# Side-chain replacements in a nanobody against a bacterial ABM domain-containing protein

This site on a bacterial ABM domain-containing protein poses a mixed chemical problem. Its helices present small alanines beside larger hydrophobic side chains, while the adjoining loops carry prolines, charges and backbone polar groups. A binder must cover the nonpolar surface without leaving polar atoms buried and unpaired.

Target sequence: MILATTKVEDVSHFLDVFSTKGADKRAEHGSKGSTVFRDPNEADRVWVLFDWDEAGWAAFVSDPDVPPILKEAGHVGKPQAAQPAGTYRA

Starting nanobody (VHH) sequence: EVQLVESGGGLVQPGGSLRLSCAASGFTFSSYFMSWVRQAPGKGLEWIGTIIPDGTTAYNPSLKSLVTISRDNSKNTLYLQMNSLRAEDTATYYCAAADIFRGHGGQDMFDYWGQGTTVTVSS

All structures and binding changes described here are computed, not measured in the laboratory. Each round is compared with the reference, the best design up to that point. Numbering is sequential along each chain, without an antibody scheme, and residues belong to the binder unless assigned to the target.

## Round 1: I52H

Under I52H, in CDR2, predicted affinity drops sharply. Isoleucine rests against target E54 and A55, whereas the histidine variant cannot be placed reliably. A polar ring may be a poor substitute for this aliphatic contact.

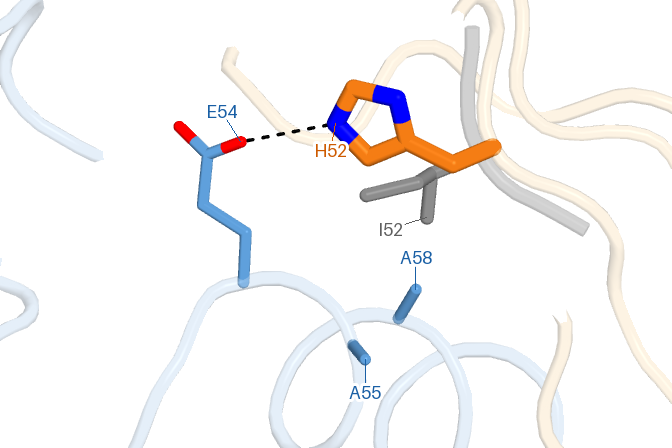
I52H near target E54, A55 and A58, with the old side chain gray, the new one orange and target residues blue. Here and below, any dashes link polar atoms that lie close in one sampled model; the text counts only contacts that most of the models share.

## Round 2: I100F

As a result of I100F, in CDR3, modelled affinity is neither gained nor lost, and the reference stands. Phenylalanine keeps the contact with target W57 and also reaches target A58 and A81, without evident benefit.

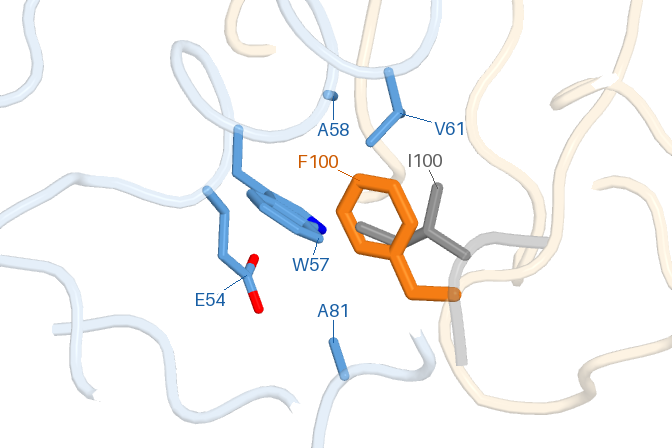
I100F with target W57, A58 and A81.

## Round 3: I100T and R102F

According to the prediction, the variant with I100T and R102F binds far worse than the reference. In CDR3, I100 originally lies against target W57 and R102 grazes target Q80. The variant has no dependable placement, and neither replacement can be blamed alone.

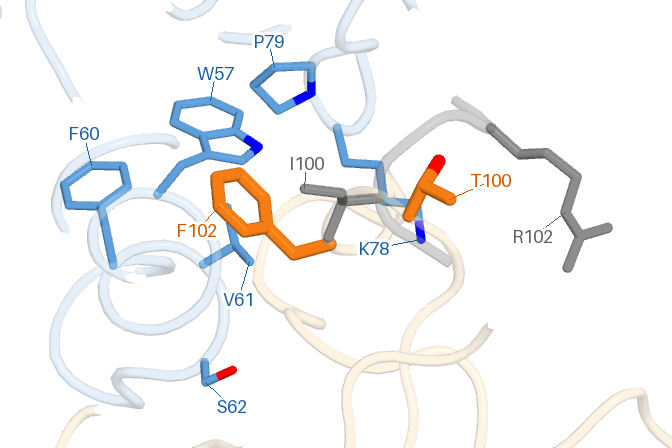
I100T and R102F laid onto the earlier pose, near target W57, V61 and K78.

## Round 4: F33A and F101Y

For F33A with F101Y, the model indicates improved binding, and the pair enters the reference. In CDR1, alanine only brushes target A58, which phenylalanine covered. In CDR3, tyrosine retains target A81, A82 and Q83, reaches target P84, and adds a hydrogen bond to target E54 and a backbone pairing with target A81. This round does not separate the two contributions.

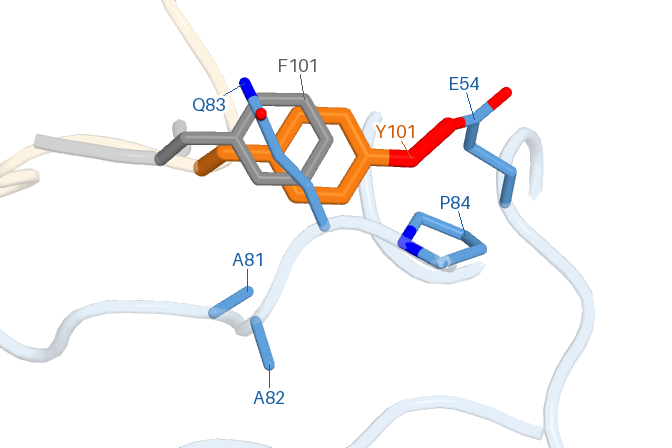
F101Y with target E54 and A81 to P84.

## Round 5: S35Y

Given S35Y, the variant is expected to fall far short of the reference in binding. The CDR1 serine hydrogen-bonds to target S62. With tyrosine, no reliable complex emerges, perhaps because the ring needs more room than is available.

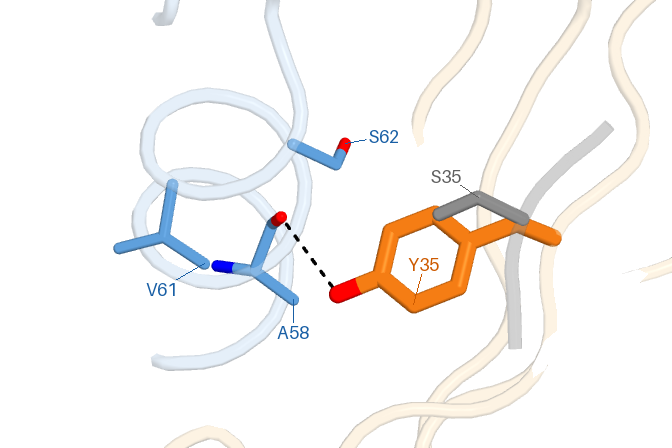
S35Y with target A58, V61 and S62.

## Round 6: T50L and I52N

On this prediction, T50L with I52N would make binding much weaker. The original CDR2 residues cover target A58 (T50) and target E54 and A55 (I52), while the variant's position is uncertain. Extra bulk at 50 or polarity at 52 could be responsible.

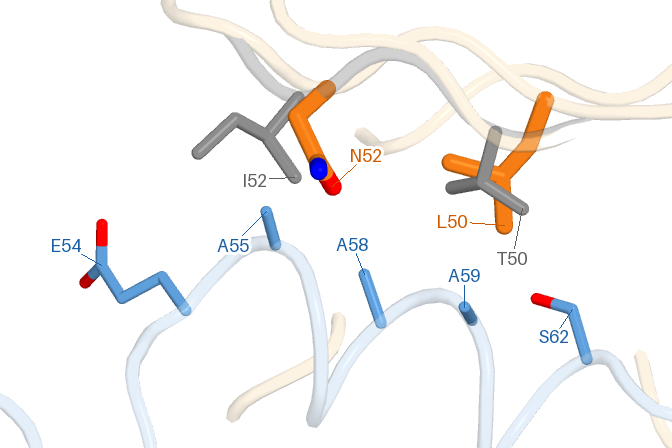
T50L and I52N with target E54, A55, A58 and S62.

## Round 7: I52W

Under I52W, computed affinity moves steeply downward. The contact of isoleucine with target E54 and A55 gives way to an unresolved pose. Together with the histidine and asparagine variants, this suggests a need for both compactness and hydrophobicity.

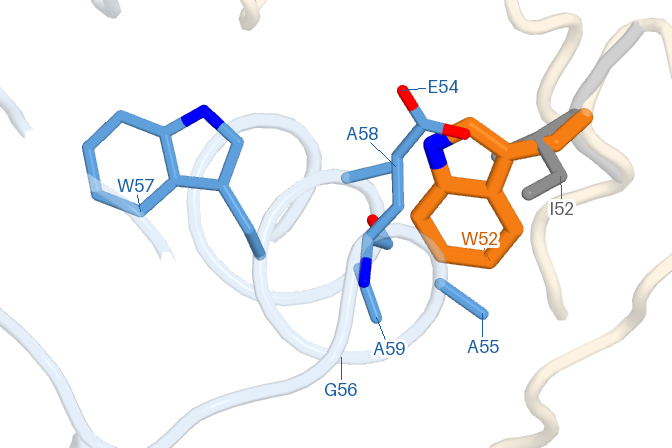
I52W laid onto the earlier pose, beside target E54 to A59.

## Round 8: G103Q

G103Q brings neither gain nor loss of predicted affinity and is not retained. The CDR3 glycine skims target K78, P79 and Q80. Glutamine makes no persistent contact and may simply face solvent.

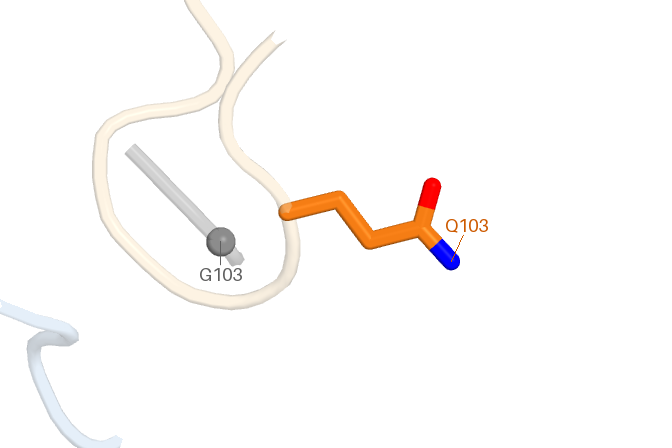
G103Q with the old binder laid onto the new pose and no target residue close enough to draw.

## Round 9: T50V and G105P

The variant with T50V and G105P is predicted to bind better than the reference, and replaces it. Valine exchanges threonine's hydroxyl for a methyl group and extends the contact from target A58 to target A59 and S62, plausibly suiting this alanine-rich surface. Proline lightly touches target G77, where glycine had no stable contact, and may stiffen CDR3. Either could supply the gain.

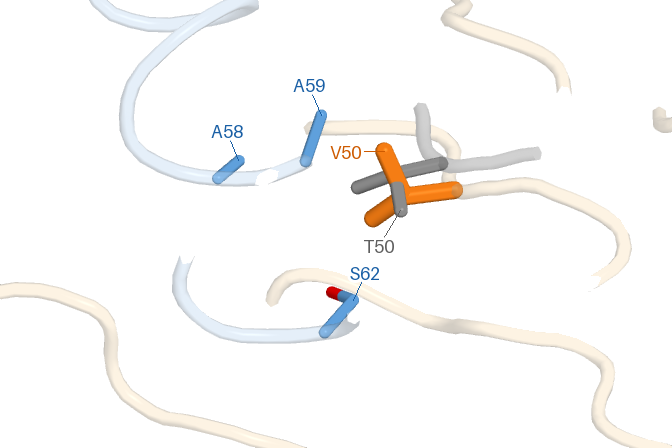
T50V with target A58, A59 and S62.

## Round 10: H104E

For H104E, the model reports essentially unaltered binding, so histidine stays. Glutamate loses the packing against target K78 but keeps the backbone hydrogen bond to it. Despite the opposite charges, no salt bridge appears between them.

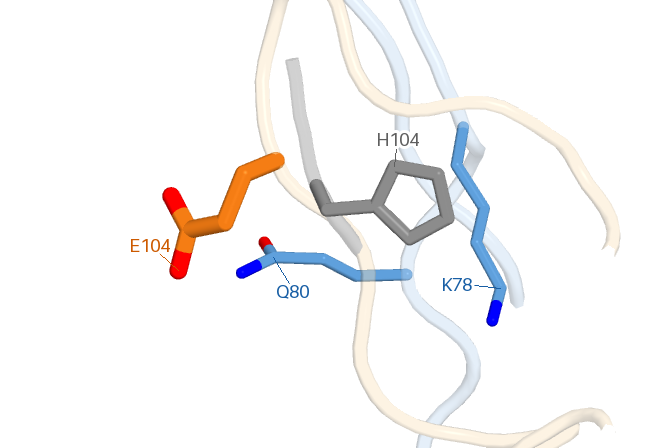
H104E with target K78 and Q80.

## Round 11: F110M

Given F110M, the variant is expected to surpass the reference in binding, and it is carried forward. Phenylalanine at this CDR3 position meets target S62, while methionine also reaches target V61. Its flexible chain may let the surfaces settle together: framework V37 now contacts target P64, and W47 hydrogen-bonds to target S62 as S35 ceases to.

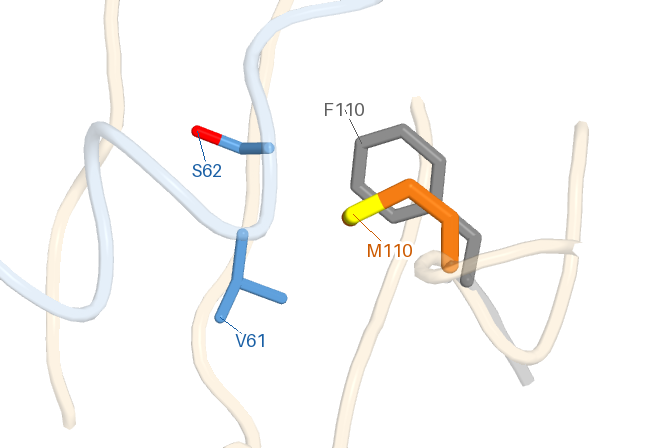
F110M with target V61 and S62.

## Round 12: A58M and H104Y

On this prediction, binder replacements A58M and H104Y would leave binding much the same, and neither is kept. In CDR2, methionine packs against target A55 and A59, which alanine scarcely reaches. Tyrosine reproduces histidine's packing and backbone bond with target K78.

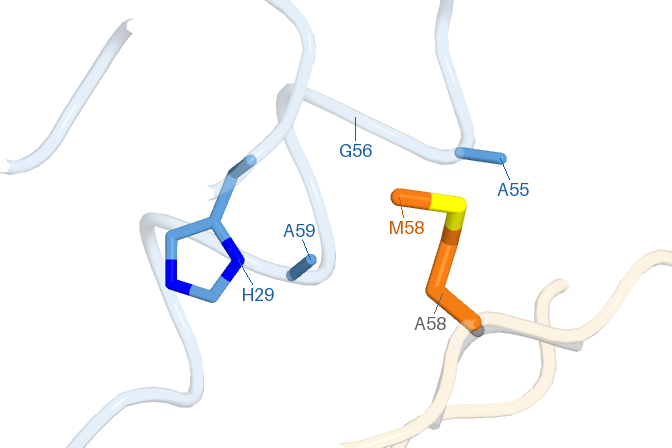
Binder A58M with target H29, A55 and A59.

## Round 13: Y101R

Under Y101R, predicted affinity hardly moves, and tyrosine remains. Arginine exchanges the hydrogen bond to target E54 for a salt bridge and preserves the backbone pairing with target A81. The cost of desolvating the charges may offset their attraction.

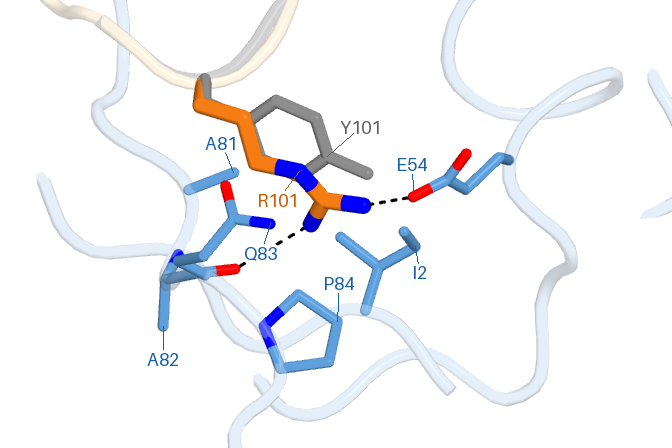
Y101R with target E54 and A81 to P84.

## Round 14: R102Q and M109W

As a result of R102Q and M109W, both in CDR3, modelled affinity is reduced. Glutamine keeps arginine's backbone hydrogen bond to target K78. Methionine lies among target V61, V66, L70, K78 and P79; tryptophan gives up target V66 and adds target W57 and F60. The rigid ring may fit this hydrophobic patch less well, although its effect is not isolated.

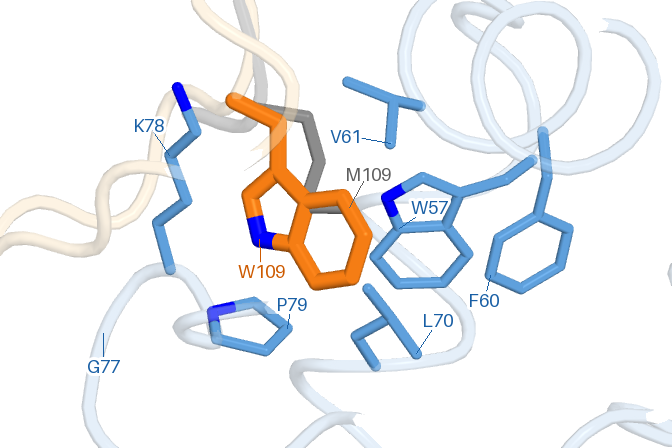
M109W with target W57, F60, V61 and L70.

## Round 15: G103K and M109W

According to the prediction, the variant with G103K and M109W binds worse than the reference. Lysine rests on target Q80, which glycine only grazes, but tryptophan loses target V61 and V66, and Y101 loses its backbone pairing with target A81. As the replacement shared with the preceding round, M109W is the likelier cause.

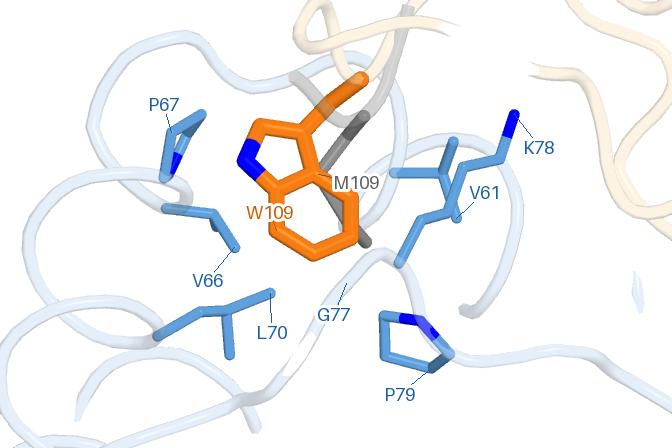
M109W with target V61, V66, P67, L70 and P79.

## Round 16: M109I and M110F

For M109I with M110F, the model indicates severely impaired binding. Isoleucine contacts target V61, S62, D63 and P67, abandoning methionine's hold on target V66, L70, K78 and P79. Phenylalanine undoes the favorable replacement at 110 and no longer reaches target V61. Both probably contribute.

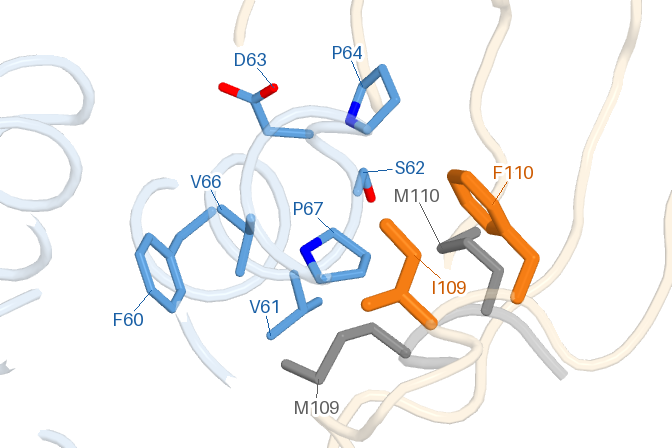
M109I and M110F with target V61, S62, D63 and P67.

## Round 17: S35Y

Given S35Y in the present background, binding is expected to fall far below that of the reference. Serine now only brushes target S62. Tyrosine packs there and hydrogen-bonds to the backbone of target A58, but V37 and L45 both lose target P64. The ring appears to gain local contacts by pushing the framework away.

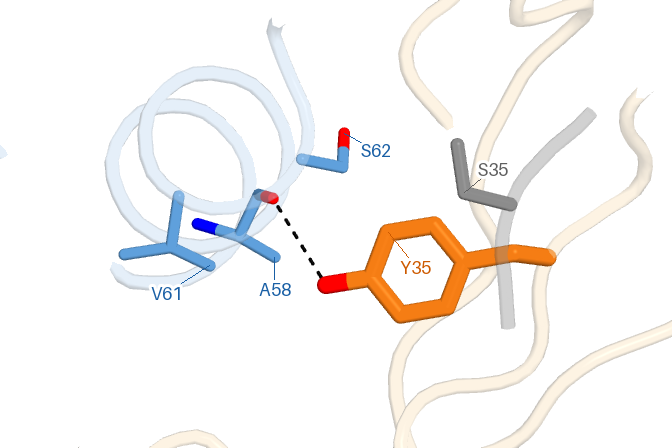
S35Y beside target A58, V61 and S62.

## Round 18: Y101F

On this prediction, Y101F would make no appreciable difference to binding, and the reference stands. The hydrogen bond to target E54 disappears, while backbone pairing and packing along target A81 to P84 persist. The hydroxyl thus seems dispensable, which hints that F33A mattered in round 4, although the background has since changed.

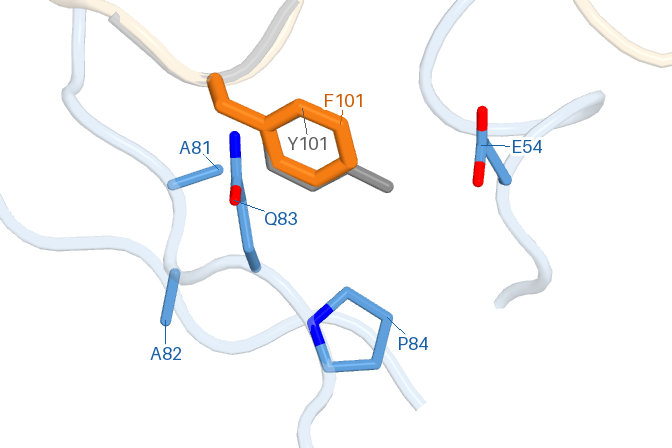
Y101F with target E54 and A81 to P84.

## Round 19: I100F

Under I100F, predicted affinity now moves downward. Isoleucine here touches target E54, W57, A58 and V61, and phenylalanine loses the last two. A replacement that was neutral in round 2 may be costly once isoleucine fits the helix more closely.

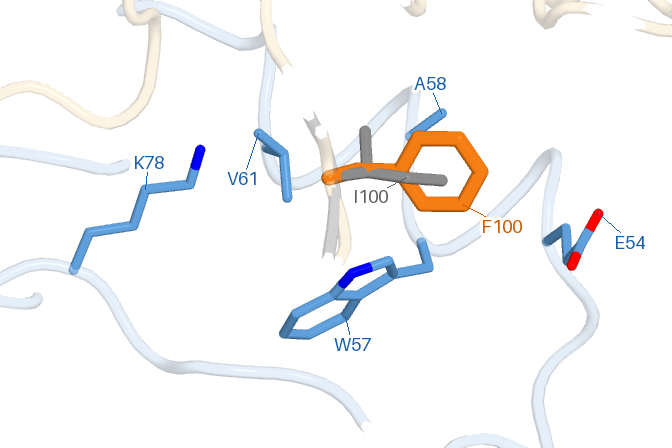
I100F with target E54, W57, A58 and V61.

## The design with F33A, T50V, F101Y, G105P and F110M

The best design of the series is the reference from round 11. Its interface is modelled with confidence, and it is predicted to bind far better than the starting nanobody.

Final sequence: EVQLVESGGGLVQPGGSLRLSCAASGFTFSSYAMSWVRQAPGKGLEWIGVIIPDGTTAYNPSLKSLVTISRDNSKNTLYLQMNSLRAEDTATYYCAAADIYRGHPGQDMMDYWGQGTTVTVSS

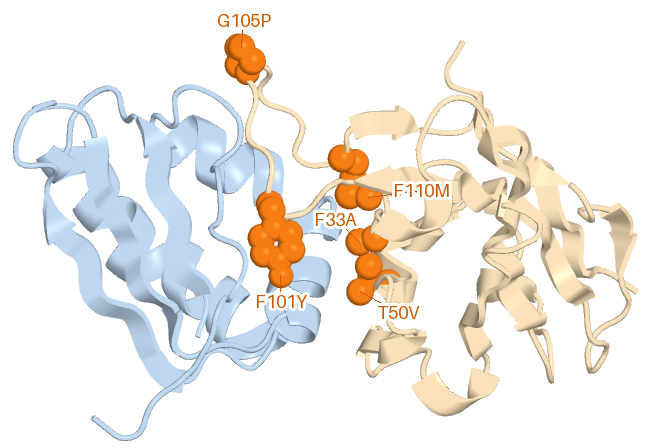
The final complex, with the target pale blue, the binder pale orange and side chains that differ from the start as orange spheres.

## What the target asks of a binder

The predictions favor aliphatic side chains of moderate size against the target's helices. V50, I52 and I100 cover the face from target E54 to S62, flexible M110 meets target V61 and S62, and M109 extends toward target L70 and P79. Framework V37, L45 and W47 gather around target P64, an arrangement that seems to need a small residue at 35. Alanine at 33 and proline at 105 belong to favored pairs, but neither is tested alone.

Along the target's loop, the predictions favor preserving CDR3 backbone hydrogen bonds to target K78 and A81, accompanied by a salt bridge from D111 to target K78. Side-chain identity matters less here: 101 accepts tyrosine, phenylalanine or arginine, and 104 accepts histidine, glutamate or, alongside A58M, tyrosine.

The models disfavor rings at 35 and 52, and phenylalanine at 100 or 110 in the best design. Every variant that replaces M109 also fares worse, though always with a second replacement. On this surface, added bulk or an extra local contact is expected to matter less than a fit that keeps the rest of the interface seated.